# Fitting a minibinder to a CdiI immunity protein

A protein surface that mixes oily and charged side chains sets a binder two tasks at once. It must cover the nonpolar patches closely enough to exclude water, yet leave the neighbouring charges with either solvent or a suitable partner. The target here, a CdiI immunity protein domain-containing protein from Candidatus Magasanikbacteria, presents such a surface to a 91-residue minibinder. All structures and binding changes described here are a computational model's predictions, not experimental observations.

Target sequence, possibly one domain of the protein: MFEISQDTQAEIEDIAAYLSQVYGFDFPLDVLEDCYSQVRDVPAVRSIAERVRARIEIDPDDIFDDERMGRHLSRLQRAFQFYVDEHLS

Starting binder: SNYLKGLKGKQGRIIIRILVRIIKRKIKKMSKEERKKWLKRFKKYVEKLIKENPELREKLEKVKKKIEKAEEDLSPAAIAEILLQYFQALA

Predicted complex (target, then binder):
Amino acid sequence: MFEISQDTQAEIEDIAAYLSQVYGFDFPLDVLEDCYSQVRDVPAVRSIAERVRARIEIDPDDIFDDERMGRHLSRLQRAFQFYVDEHLS
Amino acid sequence: SNYLKGLKGKQGRIIIRILVRIIKRKIKKMSKEERKKWLKRFKKYVEKLIKENPELREKLEKVKKKIEKAEEDLSPAAIAEILLQYFQALA
């Protein structure tokens, strides 16, 4: 487990609050912390999180549609890793 | 329907939490009547999954019990907890 400074942790918490307020979307803090552990850049964490959120739209009724859920999972898995890899390259 | 195989491991646990939070936010915007209808549909879907997947019966029966409890309360927090357990059961 990577250690994140208290100042960096506060910035990540601010990103989570920003995404919730501006986009109505709650990323779990440990997801954002994991992203930071890979990119080590707070502005990049915000940008990646915004881009992942923009590609995901899930309706509660979608859980009853296996094909639609499969597409959501595929998009989420690929988008998160794609944007992290893009930033690191 | 094994689309949830991709929910295994560390990445899978992250994806499950993201899915639950996205759905919870939309449930929170629904009326209590809409949540009740959605939960009844969810319960029927879980019952179908139990019939089709006997190996998941123990885990999905627990999910079904939580759905029945949530039908009395309709809180988004209770529904989110059920969704977490549901996706974990399928992973």

At the outset, the binder's first helix lies across hydrophobic target residues including V31, I58 and L76. Its second helix meets target P60, I63 and F64, while binder Y3 and F87 both reach target M69. Each trial makes several substitutions in the binder and is compared with the parent sequence, the best design up to that point.

## Helix 1 and the charged rim

Trial 1 combines R21D and R41Q, and predicted affinity increases. In helix 1, R21 lies against target D26 and P28, whereas the aspartate forms a salt bridge with target R53. In helix 2, Q41 gives up the arginine's salt bridge with target D61 but stays against F64. The new charge pair is a plausible source of the gain, although the substitutions are not tested separately. Both are carried forward.

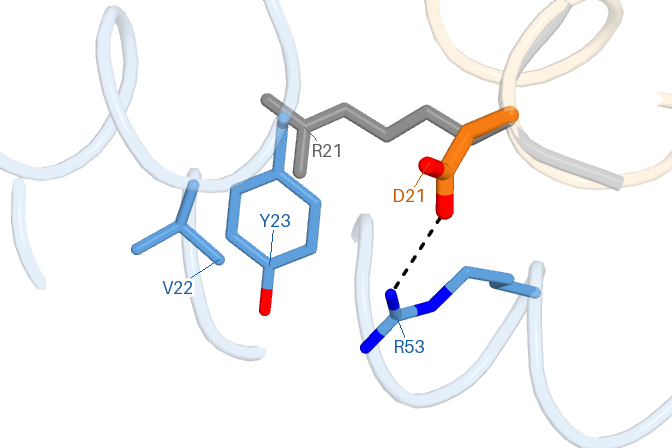
R21D near target Y23 and R53, with the old side chain in gray, the new one in orange and target residues in blue. In every panel, a dashed line is a polar contact in that particular model; the discussion ignores those that don't recur across predictions.

Trial 2 introduces K10H, Q11L, L19W and I22Y, leaving predicted affinity about the same. Binder H10 hydrogen-bonds to target D34, and L11 keeps the contact with target F80. W19 extends beyond target M69 and L76 to I58, H72 and L73, while Y22 gains target F25 but leaves R53, E57 and L76. The salt bridge from binder D21 also disappears, so gains and losses may cancel. The parent sequence stays.

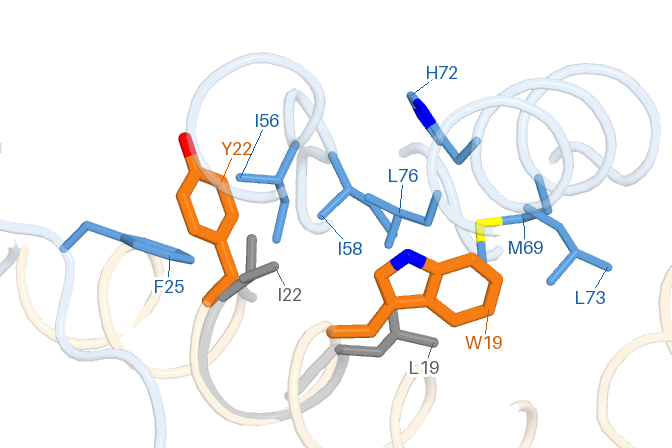
I22Y and L19W among target F25, I56, I58, M69, H72, L73 and L76.

With Q11R, D21R, W38Y and A89V in trial 3, predicted affinity falls sharply. Restoring arginine at binder position 21 removes the salt bridge with target R53. Y38 keeps the tryptophan's hydrogen bond to the backbone of target P60, but the smaller ring loses I63. R11 trades target F80 for a hydrogen bond to Q81, and V89 has no stable contact. Lost charge pairing and thinner hydrophobic cover could both contribute.

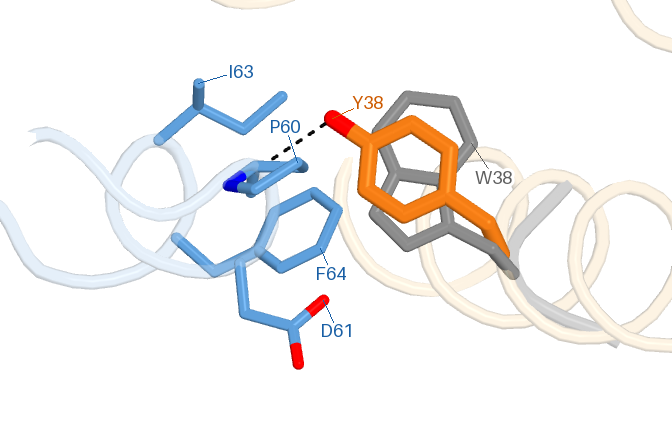
W38Y beside target P60, D61, I63 and F64.

## The flanks of the site

Trial 4 pairs I27L with Q41L, and the design is predicted to bind much worse. Each leucine keeps its predecessor's partner, target P60 for binder position 27 and target F64 for position 41. Farther away, binder Q11, I14 and I15 all lose target F80. The local contacts do not explain the drop, though these distant losses suggest that helix 1 sits differently.

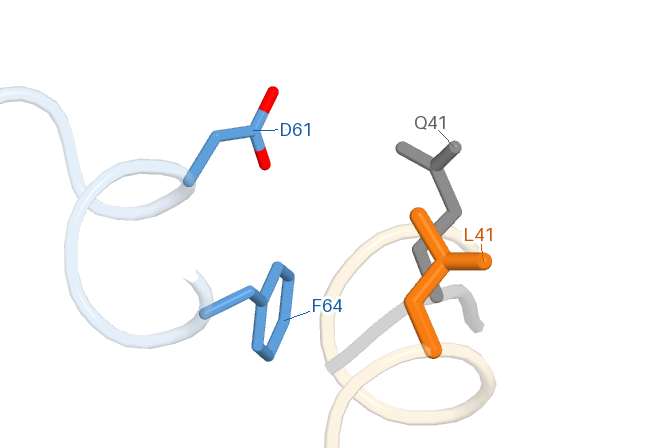
Q41L next to target D61 and F64.

Trial 5 makes L7F, R17W, K24Y and V63I, and the modelled interaction gets stronger. Binder F7 meets target L73 and Q77 as the leucine does, but with a larger side chain. Position 17 moves from target F25 to F27, placing an aromatic ring against another aromatic ring. Binder Y24 and I63 make no lasting contact in this model. Added nonpolar surface at positions 7 and 17 is a reasonable explanation, and all four substitutions enter the parent sequence.

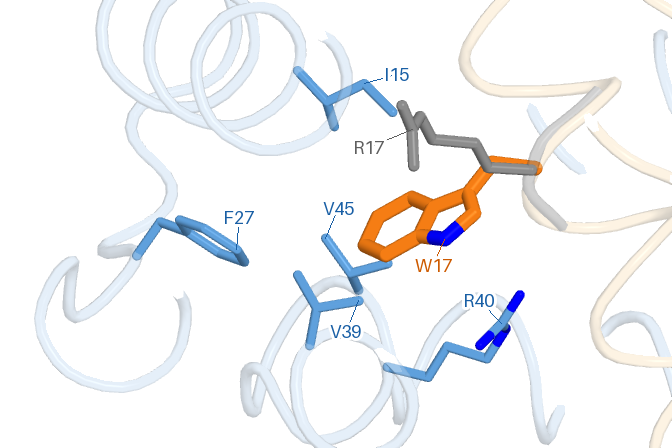
R17W with target I15, F27, V39, R40 and V45.

After S1R, D21E, F42L and L83R in trial 6, the design scores far below the parent sequence. The binder shifts on the target, although E21 preserves the salt bridge with target R53. L42 holds target F64 but loses I63, which binder R83 now touches, bringing a charge to a hydrophobic side chain. Binder F87 leaves target M69, and position 1 still only grazes D66. Keeping the charge pair appears insufficient when the packing elsewhere is disturbed.

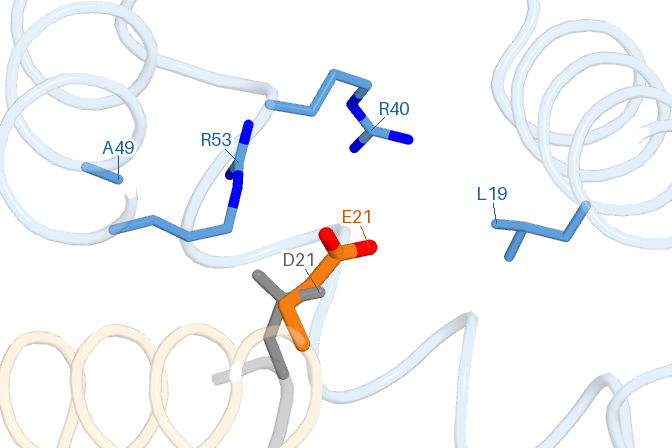
D21E with target L19, R40, A49 and R53.

Trial 7 brings Y3F, F7L, Q11E and W17R, and predicted affinity decreases greatly. In the binder's opening loop, F3 loses target L73 and L7 loses Q77. E11 parts from target F80 and Q81, while R17 exchanges the contact with F27 for a salt bridge to D26. The binder again shifts, and its I14 and I15 leave target F80. One new charge pair apparently cannot replace this much nonpolar contact.

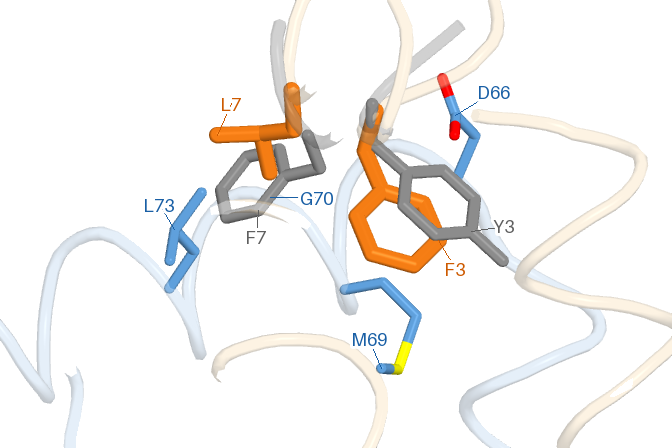
Y3F and F7L near target D66, M69, G70 and L73.

## The target's loop and its neighbouring residues

In trial 8, I23L, I27M, Y45G and F87V make the modelled interaction much weaker. Binder L23 and M27 keep their partners in the target loop containing I58 and P60. Glycine at 45, however, removes a ring that covers target F64 and hydrogen-bonds to D66, and V87 no longer reaches M69. Binder W38 and Q41 also lose F64. The missing aromatic side chains are the likelier cause.

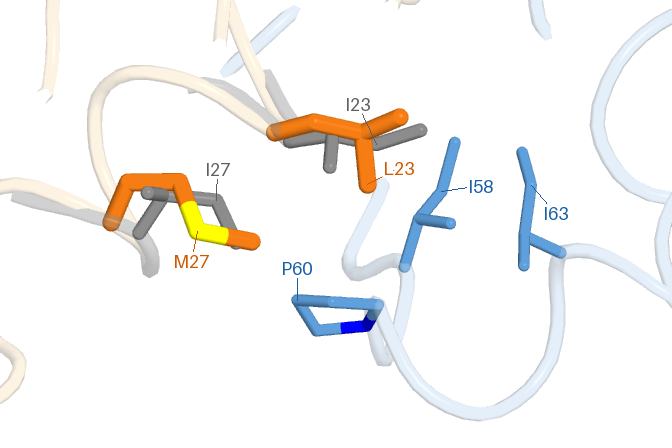
I23L and I27M against target I58, P60 and I63.

Trial 9 tests D21P, I22L, Y45F and F87Q, and predicted affinity falls. P21 touches target Y23 and R53 but cannot form a salt bridge, and proline tends to disrupt a helix. L22 adds target I56. F45 still covers target F64 but lacks the hydroxyl that bonds to D66, and Q87 loses M69. The extra contact at binder position 22 seems too little to offset these losses.

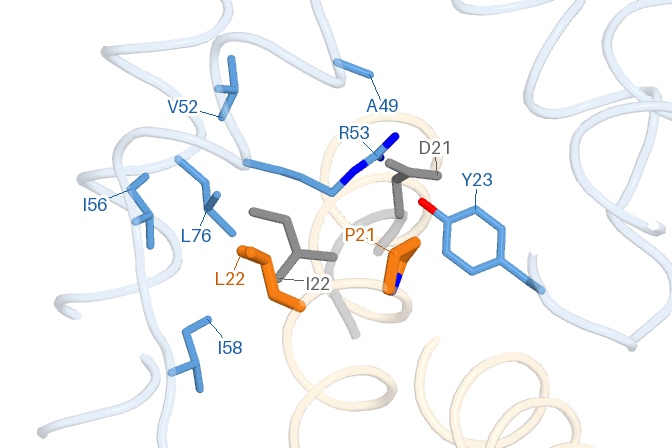
I22L and D21P near target Y23, R53, I56, I58 and L76.

The trial 10 design, with L19G, I22L, W38Y and E71K, is predicted to bind worse. Binder L19 rests against target M69, L73 and L76, whereas glycine only brushes I58 and L76, probably leaving a cavity and loosening the helix. Y38 again loses target I63. L22 adds target I56 and L76, and K71 stays clear of the interface. Reduced side-chain volume at positions 19 and 38 could account for the result.

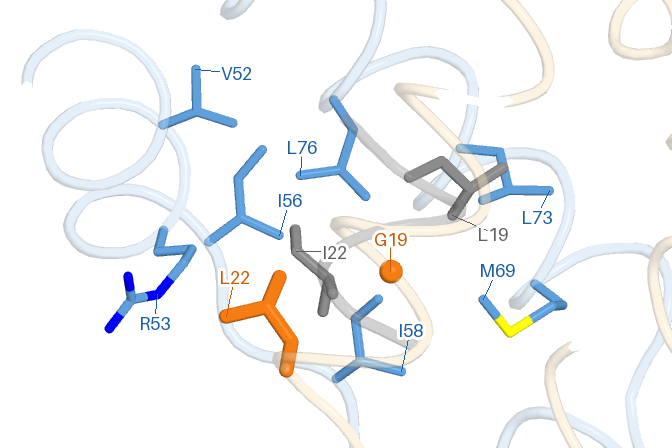
I22L and L19G among target R53, I56, I58, M69, L73 and L76.

Trial 11 combines S1P and I23L, with essentially no change in predicted affinity. Position 1 remains only marginally in contact with target D66. L23 keeps target I58 and P60 and adds I63, while binder L19 loses target L73. Leucine thus appears tolerated at 23, which suggests that it is not the main problem in trial 8. The parent sequence is retained.

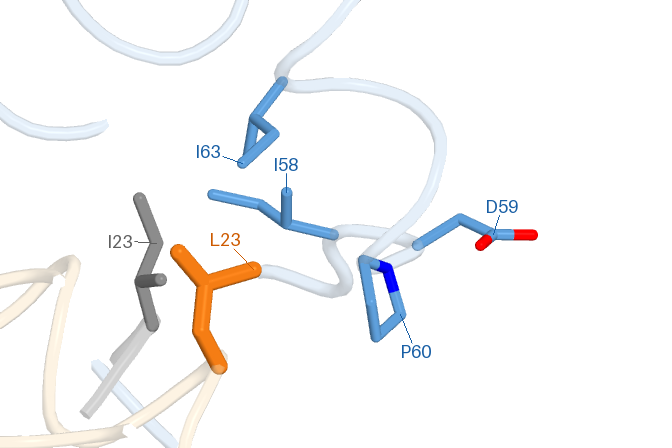
I23L beside target I58, D59, P60 and I63.

For trial 12, which makes I14E, V20T, I27Y and L83M, predicted affinity decreases steeply. E14 puts a carboxylate against target V45 and F80, where shedding water is probably costly. Y27 loses the isoleucine's contact with target P60, T20 skims Y23, and M83 settles against I63. The binder shifts and its F87 leaves target M69, so the cause may be spread across the interface.

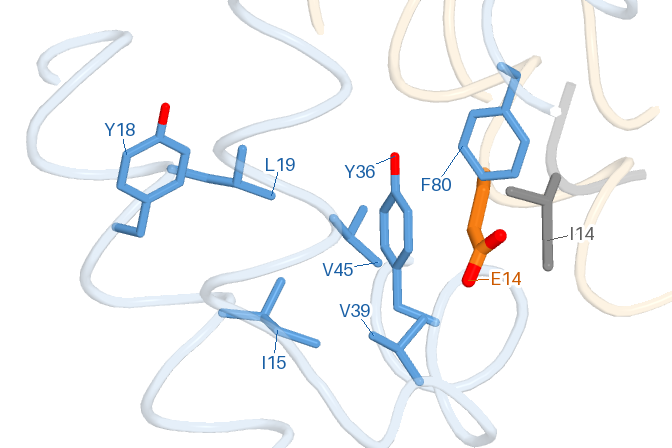
I14E with target Y18, L19, V39, V45 and F80.

Trial 13 pairs K26L with A80F and scores below the parent sequence. Leucine at binder position 26 keeps target P60 and adds I58, but gives up the lysine's salt bridge with E57. The new phenylalanine in helix 4 reaches target F25 and F27. More hydrophobic contact does not help here, perhaps because the charge pair matters more or the added ring fits awkwardly.

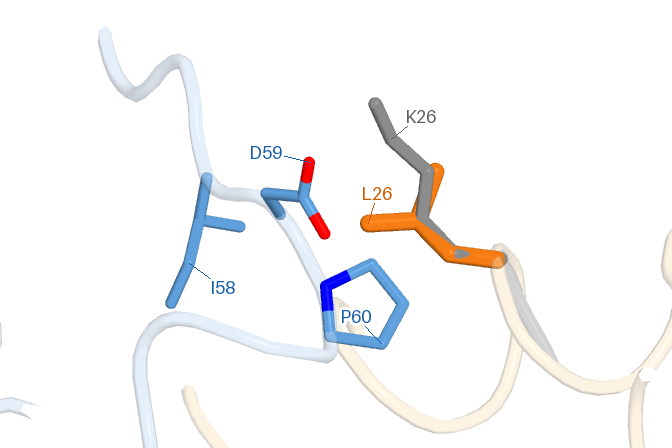
K26L next to target I58, D59 and P60.

## The hydrophobic core and its borders

Trial 14 introduces Q11T, I18L, I23L and K59E, and predicted affinity rises markedly. T11 stays against target F80 and switches its hydrogen bond from Q81 to Q38. L18 keeps target A49 and F80 and also reaches I48 and V52, suggesting that leucine's branching fits this hollow more fully than isoleucine's. L23 again adds target I63, while E59 has no stable contact. Binder W17 also gains target V31 and L32. Given the neutral result of trial 11, positions 11 and 18 are the likelier contributors, but neither is isolated. All four substitutions are carried forward.

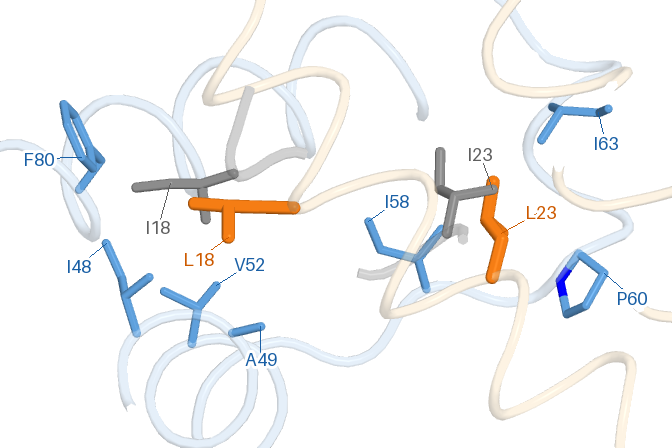
I18L and I23L with target I48, A49, V52, I58, P60, I63 and F80.

With Q41W and F87A in trial 15, the design is predicted to bind far worse. The bulky W41 meets only target F64, as glutamine does, while A87 is too short to reach M69. Binder W17 also loses target I48. The result fits the earlier declines on replacing F87, though the tryptophan may share responsibility.

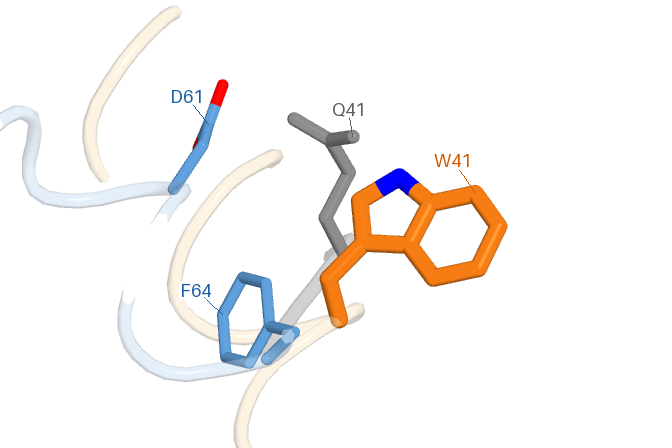
Q41W beside target D61 and F64.

Trial 16 makes Y3K, T11V, L19W and K26A, and the modelled interaction gets considerably weaker. K3 gains a salt bridge with target E67 but abandons M69 and L73. V11 resembles threonine in shape yet cannot hydrogen-bond to target Q38, and A26 loses the salt bridge with E57. W19 touches more of the target than leucine does, including I58, I63 and H72. Because it also appears in the neutral trial 2, the other three substitutions are the stronger suspects.

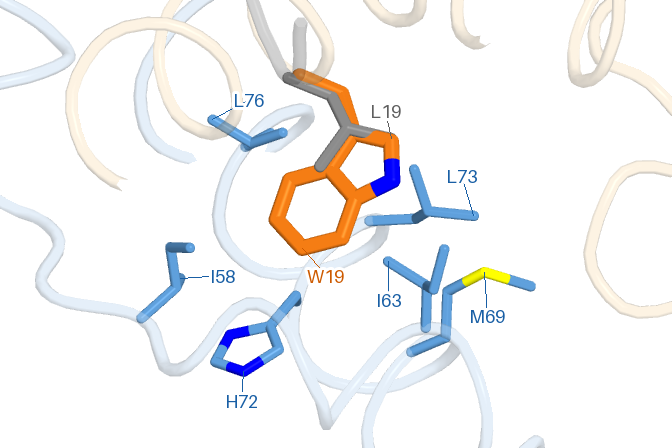
L19W among target I58, I63, M69, H72, L73 and L76.

In trial 17, S1K, I14H, Y45L and A77L bring a large fall in predicted affinity. H14 hydrogen-bonds to the backbone of target V31 and C35, but places a polar ring against F80. L45 keeps target F64 and loses the hydrogen bond to D66. K1 remains peripheral, and L77 adds target F25. Binder T11 and W17 lose their hydrogen bonds to target Q38 and Y23, so the new bonds may come at the expense of better ones.

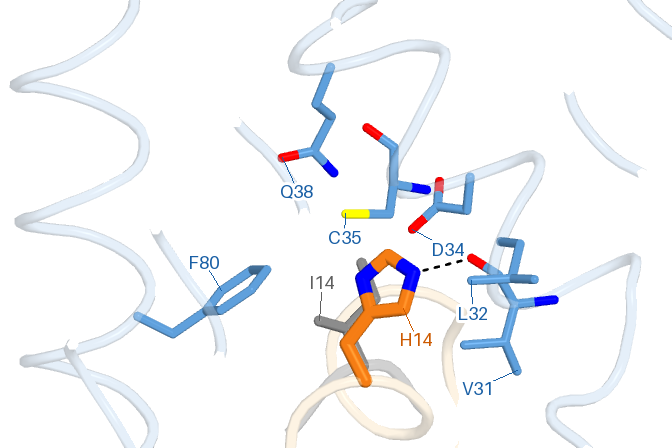
I14H with target V31, L32, D34, C35, Q38 and F80.

## What the target asks of a binder

The best design comes from trial 14 and is predicted to bind far better than the starting binder, with a confidently modelled interface. It carries L7F, Q11T, R17W, I18L, R21D, I23L, K24Y, R41Q, K59E and V63I.

Its sequence: SNYLKGFKGKTGRIIIWLLVDILYRKIKKMSKEERKKWLKQFKKYVEKLIKENPELREELEKIKKKIEKAEEDLSPAAIAEILLQYFQALA

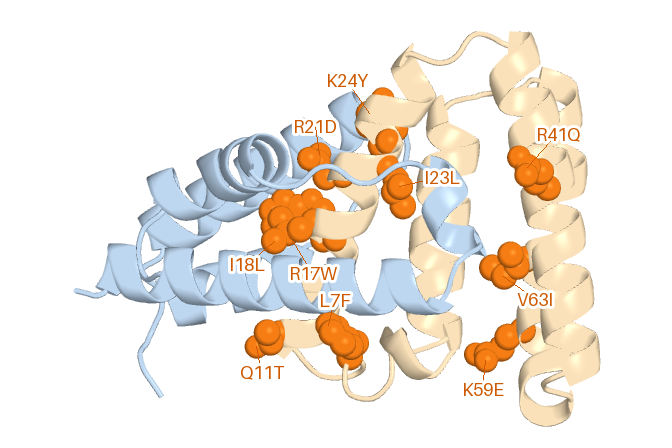
The final complex, with the target in pale blue, the binder in pale orange and side chains that differ from the start as orange spheres.

The predictions favor a closely fitted hydrophobic face on helix 1. Binder I14, I15 and L18 surround target F80, L19 covers M69 and L76, and I22 and L23 meet I58. Binder W17 lies among target L19, F27, V31, L32 and I48 and hydrogen-bonds to Y23. Aromatic residues support the flanks: binder Y3 and F7 at target L73, W38, F42 and Y45 at target F64, and F87 at target M69.

Around these patches, the predictions favor specific polar partners: binder D21 for target R53, K26 for E57, T11 for Q38, and the Y45 hydroxyl for D66.

Because substitutions are always tested in groups, the cautions are inferences. The predictions argue against shrinking the aromatic side chains at binder positions 38, 42, 45 and 87, placing polar residues at 14 or glycine at 19, and giving up the charge pairs at 21 and 26. Every design that replaces I27 or Q41 also scores far lower, for reasons the contacts leave largely unclear. Extra bulk looks useful only where it fits the target's surface and leaves these partnerships intact.